# Reading the interface of a minibinder for a head decoration protein

The starting design is a 66-residue minibinder that lays a strand and a helix against its target, the head decoration protein of Candidatus Woesebacteria bacterium GW2011_GWB1_39_12.

Target sequence: MARPVKGKWIVKQLPKTASVTFTNGDLVQMTSGYVATATAQSTENHGIILTAVTSGDSDFASATKVPVAVPAEPSAEFECTVTGTLATTSIGEGYDLSTAGLVNVAGTTYKVALCTGYISTAKGRFILSGNAAYTHKQ

Starting design: MITVTVNDDGTLTAEIDDATNPDEAYALLAYLGDFQKYYSDTAEDYAEARRVFREAAEKQIKRFNQ

Predicted complex (target, then binder):
Amino acid sequence: MARPVKGKWIVKQLPKTASVTFTNGDLVQMTSGYVATATAQSTENHGIILTAVTSGDSDFASATKVPVAVPAEPSAEFECTVTGTLATTSIGEGYDLSTAGLVNVAGTTYKVALCTGYISTAKGRFILSGNAAYTHKQ
Amino acid sequence: MITVTVNDDGTLTAEIDDATNPDEAYALLAYLGDFQKYYSDTAEDYAEARRVFREAAEKQIKRFNQ
């Protein structure tokens, strides 16, 4: 799960993809105008979801708005659990996101999360790389 | 330290000076995000509703930063 830890962030209410579950602190993207779980490529990374969405929710099947923390500057950092194994040598390296809403250390194709710090083999500090964090294209 | 500004349009700007407890920072933003939903639906139309949101947000921010 991801947590904002440094820099400027904007909390926005954005419509969710209907009938999709989210866990607190998932990395999310905009897909066709709706909040979706991030993908490895995540060309429209948007931020960190600030709520959970479950199939038992009364609005689960509706595109109701959910709160998302969006980076407001390139240097905004978040702490995140990873899939795979992080190391001190990971600092300065770029990684893909995962459909579990985490950073994937085994994924180095799209490099949308730049590691800025090591906490443990399961957790690090990251920024969302330039275009994906601040553009809604592609 | 976390500084949160409630903007005139009802959105929130958070500035975090390297959070020592990321889970508490997240909980504050999540709590304020729940209130933000109410005001995004009724924004600037309800002066009292905005005042209540601002007061609640300011109390939580103050508590977090102690």

The binder's second strand pairs with the target, with backbone hydrogen bonds from L12, A14 and I16 to target V11, W9 and G7, respectively. In the following loop, D18 forms a salt bridge with target R125. The first helix then runs from P22 and D23, beside target R3, past target L50 to Q36 and K37, beside target Q13.

All structures and outcomes here are computed predictions, not measurements. Each variant is made from and compared with the reference, the best design so far. Residues are the binder's unless marked as the target's.

## Y26→I

Q: Should the Y26→I variant be considered a downgrade from the starting design?

A: Yes, a large predicted downgrade. Y26, on the first helix, rests against target R3, N24, G25 and L50 and hydrogen-bonds to the backbone of target G25 and I49. With isoleucine, no reliable binding arrangement emerges, probably because both the broad ring and its hydroxyl are gone.

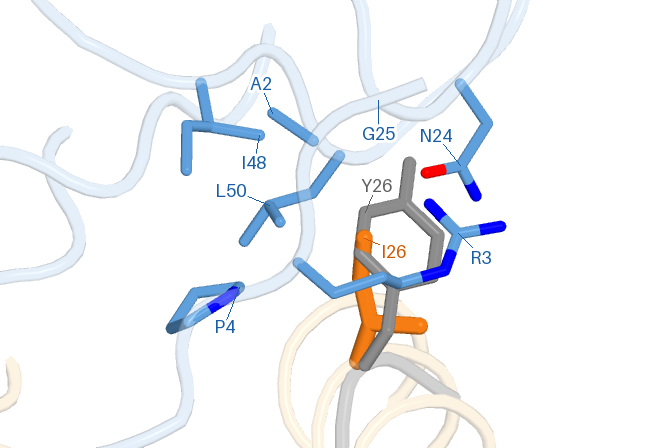
Y26→I, with the old side chain gray, the new one orange, and target residues including R3, N24, G25 and L50 blue. These views use one predicted model apiece and draw its polar contacts as dashes; the text goes by what most predictions agree on, which may be fewer bonds.

## P22→F, L29→I, K37→P

Q: Pick the word for this variant's predicted binding: stronger or weaker?

A: Much weaker, and its placement becomes uncertain. In the reference, P22 meets target R3, V5 and E79, L29 meets target L50, and K37 meets target Q13. A new proline could disrupt the helix and phenylalanine could crowd its start, but the effects cannot be separated.

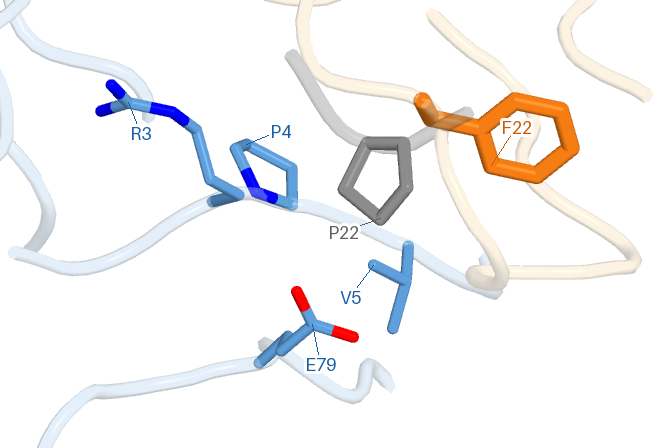
P22→F overlaid on the reference pose, with target R3, P4, V5 and E79.

## T13→V, I16→A, G33→D

Q: Would you keep this variant or drop it?

A: Drop it; predicted binding suffers badly, with no convincing complex. T13 only grazes the target, but alanine would remove much of I16's contact with target P4, V5 and K6. Aspartate also adds bulk and charge where the G33 backbone hydrogen-bonds to target Q13. Either could contribute.

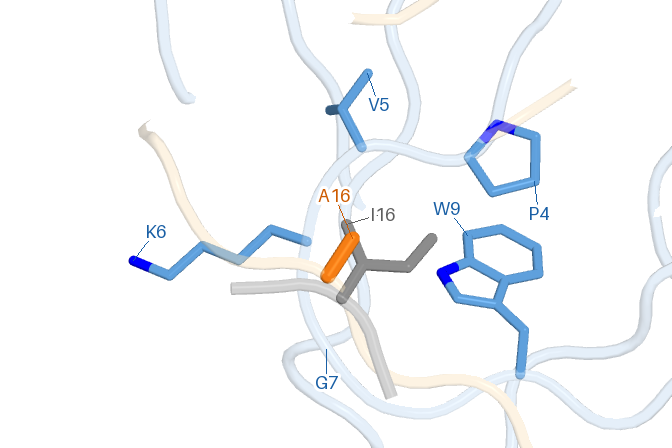
I16→A with target P4, V5, K6, G7 and W9.

## I61→V

Q: Is the I61→V variant a downgrade from the reference?

A: No, a predicted upgrade, and it becomes the reference. The mutation trims one carbon from a side chain on the second helix. Neither residue touches the target consistently, so the contacts do not explain the gain.

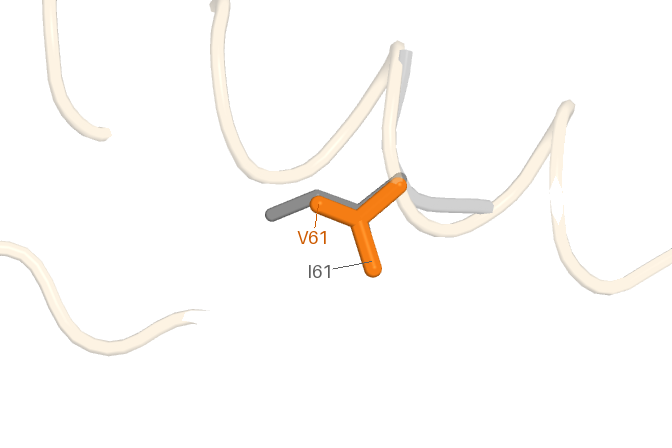
I61→V, with no target residue close enough to draw.

## A14→M

Q: Is the A14→M variant expected to bind more strongly or more weakly?

A: More weakly, by prediction. Both residues make the same backbone hydrogen bond with target W9, and the longer methionine adds no contact. The cause of the loss is unclear.

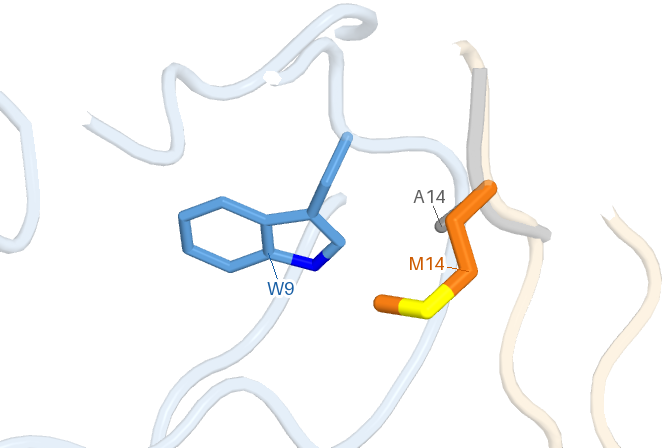
A14→M beside target W9.

## I16→L, D41→E, Y46→P

Q: Is this variant one to keep or to drop?

A: Either way; predicted binding hardly shifts, and the reference stands. Leucine preserves position 16's packing against target P4, V5 and K6 and its backbone bond to target G7. Helix positions 41 and 46 stay off the interface. L29 loses a contact with target P4 that it has in the reference.

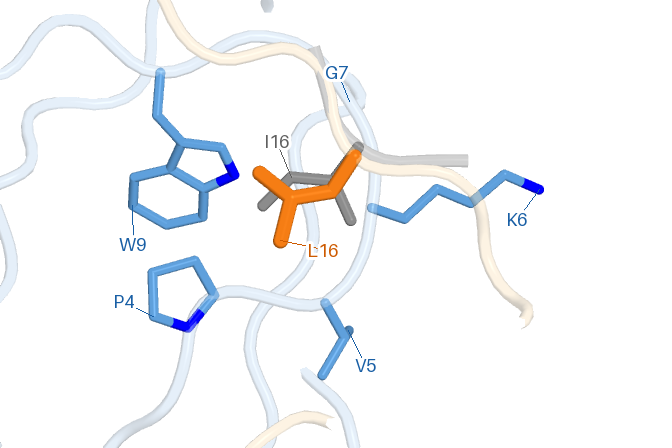
I16→L with target P4, V5, K6, G7 and W9.

## I16→L, F35→L, D41→E, R54→K

Q: Should this combination count as a downgrade?

A: No, it is a predicted upgrade, and all four mutations join I61→V in the reference. L16 again keeps isoleucine's contacts, while helix positions 35, 41 and 54 have no lasting ones. Since I16→L and D41→E also appear in the previous, neutral variant, the difference may lie in F35→L, R54→K or keeping Y46.

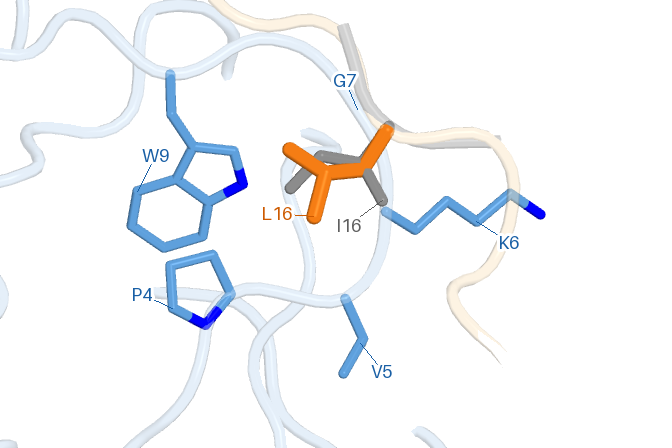
I16→L alongside target P4, V5, K6, G7 and W9.

## T11→I, L12→W, E15→K, Y26→A

Q: Which word fits this variant's modelled binding: stronger or weaker?

A: Far weaker. In the reference, T11 lies against target I10 and K12, L12 pairs with target V11, and E15 meets target K8. The binder now shifts, all four mutated positions lose their hold, and Q36 leaves target Q13. Losing the tyrosine is a plausible cause, given Y26→I, though a bulky tryptophan or a positive charge near target K8 could add to it.

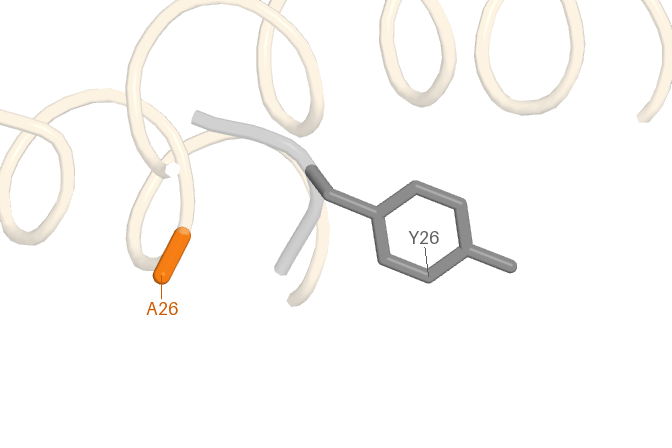
Y26→A, with the reference binder overlaid on the variant's pose and no target residue near enough to draw.

## E15→Q, D23→N, A30→L

Q: Would you carry this variant forward or drop it?

A: Drop it; predicted binding falls sharply. Q15 still meets target K8 and adds target G7, and L30 still meets target L50. However, neutral N23 makes a hydrogen bond to target R3 in place of the salt bridge. D18 switches from target R125 to target K6, and Y26 trades packing against target N24 and G25 for target P4, suggesting a disturbed fit.

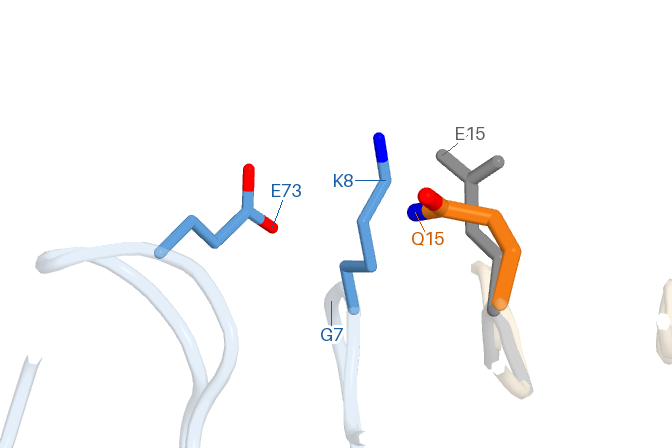
E15→Q with target G7, K8 and E73.

## E24→N

Q: Does the E24→N variant amount to a downgrade?

A: Yes, a predicted downgrade. Neither residue at this first-helix position has a steady target partner, so contacts offer no explanation. Asparagine generally suits helices less well than glutamate, which may matter.

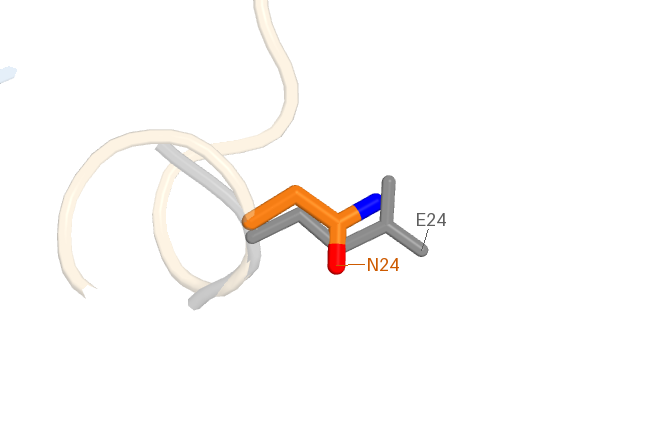
E24→N, with no target residue within drawing range.

## L29→R, G33→F, K37→E

Q: Stronger or weaker: what is predicted for this variant's binding?

A: Much weaker, with no dependable placement on the target. In the reference, L29 touches target P4 and L50, the G33 backbone bonds to target Q13, and K37 bonds to the backbone of target K65. Charge on a nonpolar patch, a ring replacing glycine and a charge reversal could each upset this helix face.

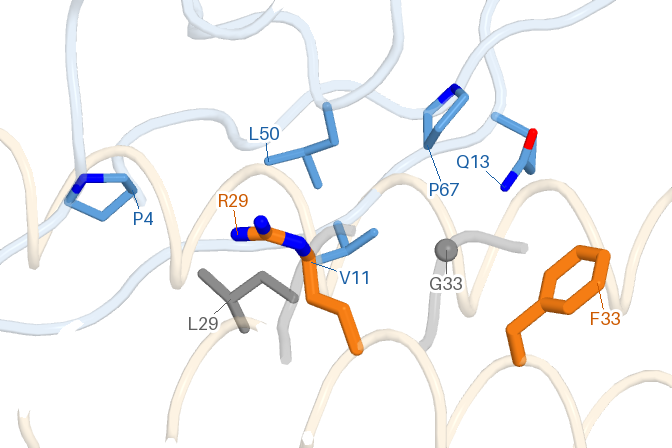
G33→F and L29→R overlaid on the reference pose, with target P4, V11, Q13, L50 and P67.

## V4→I, L12→V, L28→F

Q: Would you keep these mutations or drop them?

A: Keep them; predicted binding improves, and this becomes the reference. V12 retains the backbone bond and packing with target V11, while positions 4 (first strand) and 28 (first helix) remain outside the interface. L16 now reaches target W9, and L29 reaches target V11. Valine's preference for strands or repacking within the binder may help, but no single mutation can be credited.

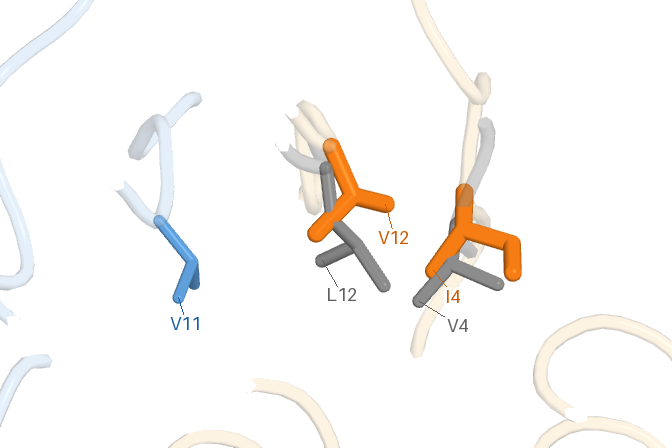
L12→V and V4→I with target V11.

## V12→L, A14→W, Q36→M

Q: Should this variant be considered a step down from the reference?

A: Yes, a large predicted step down, leaving no trustworthy complex. Methionine cannot reproduce Q36's hydrogen bonds to target Q13 and the backbone of target V11. Tryptophan adds bulk opposite target W9, where A14→M already fares worse, and V12→L undoes a retained mutation. Their individual shares are unknown.

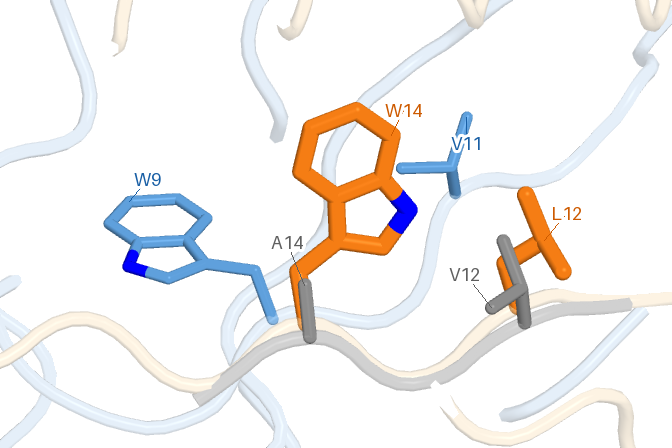
A14→W and V12→L with target W9 and V11.

## D23→G

Q: Pick the word for the D23→G variant's computed binding: stronger or weaker?

A: Neither; about equal, so the reference keeps D23. Glycine gives up the salt bridge and only brushes target R3, and L16 loses contact with target W9. That salt bridge thus seems dispensable here, which cautions against blaming its loss for the outcome of the variant containing D23→N.

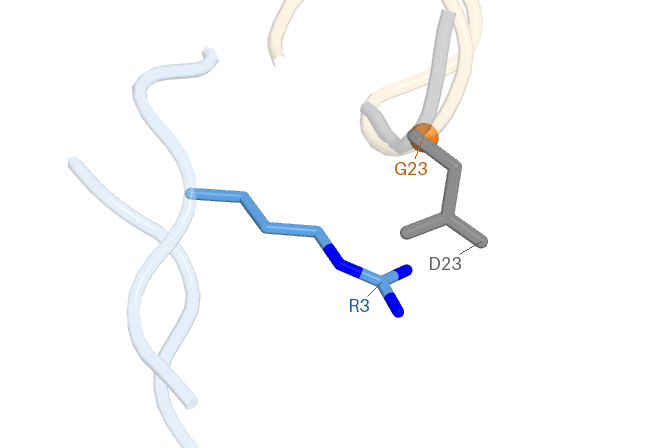
D23→G beside target R3.

## L29→R

Q: Would you keep the L29→R variant or drop it?

A: Drop it; modelled binding suffers greatly. Leucine sits among target P4, V11 and L50, all nonpolar, whereas the arginine variant cannot be placed with confidence. Burying a long, charged side chain in that patch is probably costly.

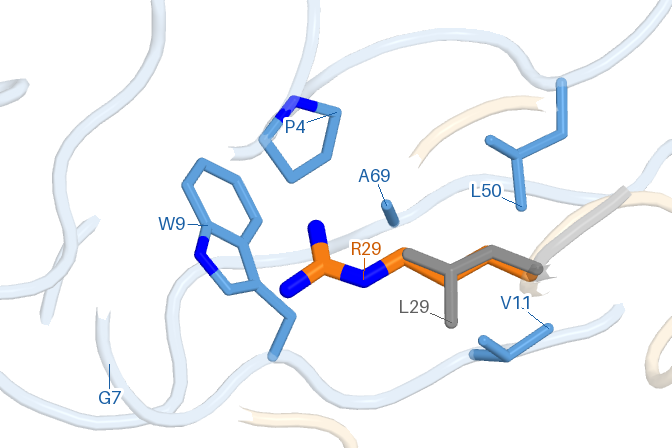
L29→R overlaid on the reference pose, with target residues including P4, W9, V11 and L50.

## E15→V, L16→M, L29→F

Q: Is this variant a downgrade from the reference?

A: Yes, a steep predicted one. V15 still meets target K8. M16 keeps leucine's contacts except target W9, which the larger F29 now reaches. V12 loses its packing against target V11, while K37 gains a salt bridge with target D59. The ring may wedge the strand out of its best fit, though it is not tested alone.

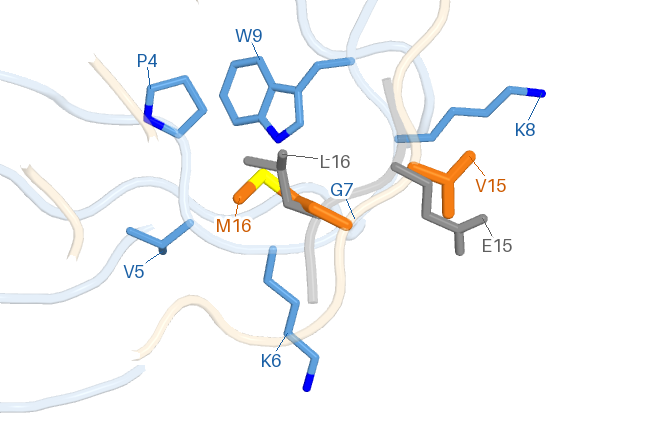
L16→M and E15→V with target P4 through W9.

## P22→I

Q: Is the P22→I variant's predicted binding stronger or weaker?

A: Far weaker. Isoleucine still touches target R3 and V5 but misses target E79. L29 loses target V11, although D18 gains a salt bridge with target K6. Proline's compact, rigid ring may set the start of the helix in a way isoleucine cannot.

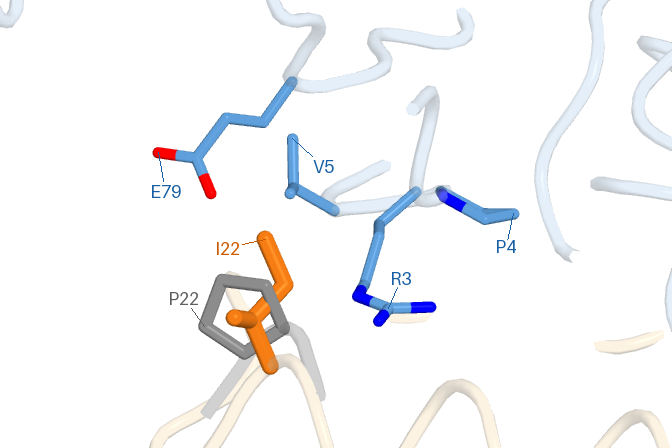
P22→I with target R3, P4, V5 and E79.

## P22→Q, D23→E, K37→T

Q: Should this variant be kept or dropped?

A: Dropped; expected binding is far poorer, and no credible complex forms. Glutamate preserves the charge facing target R3, and K37 only skims the target in this reference. Given P22→I, removing proline from its seat against target R3, V5 and E79 is the likeliest cause, though it is not isolated here.

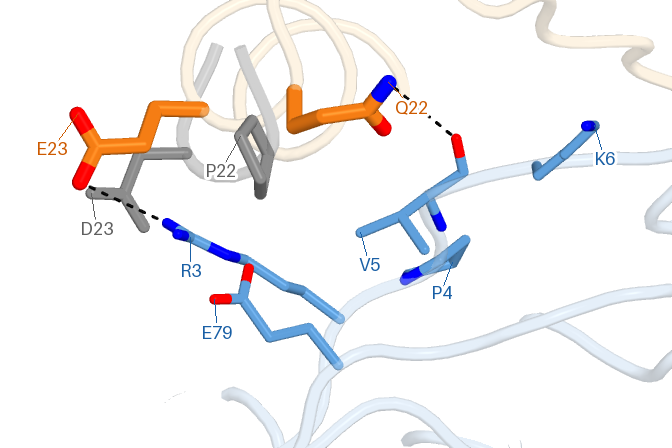
P22→Q and D23→E with target R3, P4, V5, K6 and E79.

## E15→Q, F28→I, A30→L

Q: Would you call this variant a downgrade?

A: Yes, the predicted loss is large. Q15 and L30 still meet target K8 and L50, respectively, and position 28 stays off the interface. Elsewhere, T11 loses target K12, L16 loses target W9, and P22 loses target E79. D18 and K37 gain salt bridges, but E41 approaches the like-charged target D59. Both variants pairing E15→Q with A30→L fare badly, perhaps because leucine needs more room than the helix has there.

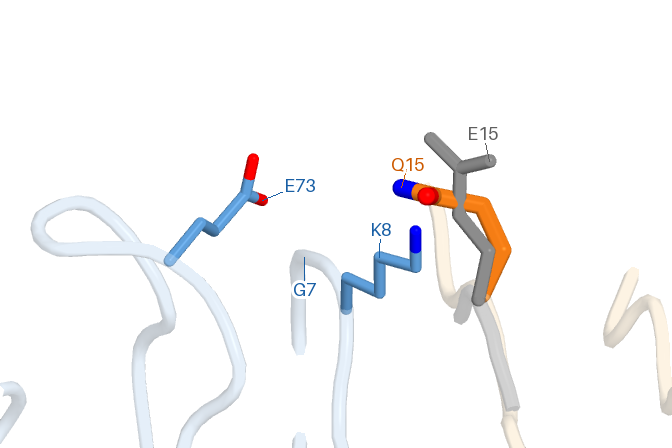
E15→Q alongside target G7, K8 and E73.

## What this target wants from a binder

The best design carries V4→I, L12→V, I16→L, L28→F, F35→L, D41→E, R54→K and I61→V. It is predicted to bind far better than the start, with a confidently modelled interface.

Final design: MITITVNDDGTVTAELDDATNPDEAYAFLAYLGDLQKYYSETAEDYAEARRVFKEAAEKQVKRFNQ

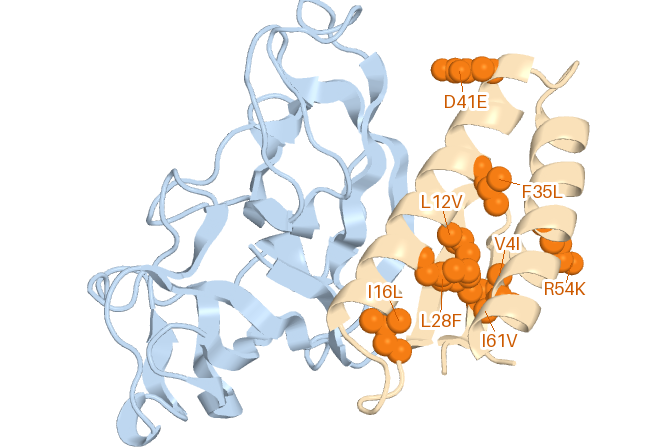
The whole final complex, with the target pale blue, the binder pale orange and side chains that differ from the start as orange spheres.

The predictions favor a strand whose backbone pairs with target V11, W9 and G7, with a modest aliphatic residue at binder position 12, a small alanine at 14, and leucine or isoleucine at 16.

On the helix, they favor proline at 22 against target R3, V5 and E79, tyrosine at 26 for both packing and hydrogen bonds, and leucine at 29 on the nonpolar patch of target P4, V11 and L50. Single mutations support each of these. Small residues at 30 and 33 and a hydrogen-bonding glutamine at 36 also look preferable, though that evidence comes only from combined mutations. The D23 salt bridge appears optional.

The predictions argue against replacing P22 or Y26, putting arginine at 29 or enlarging A14. Positions outside the interface deserve attention too: six of the eight retained mutations lie there, and E24→N alone weakens predicted binding.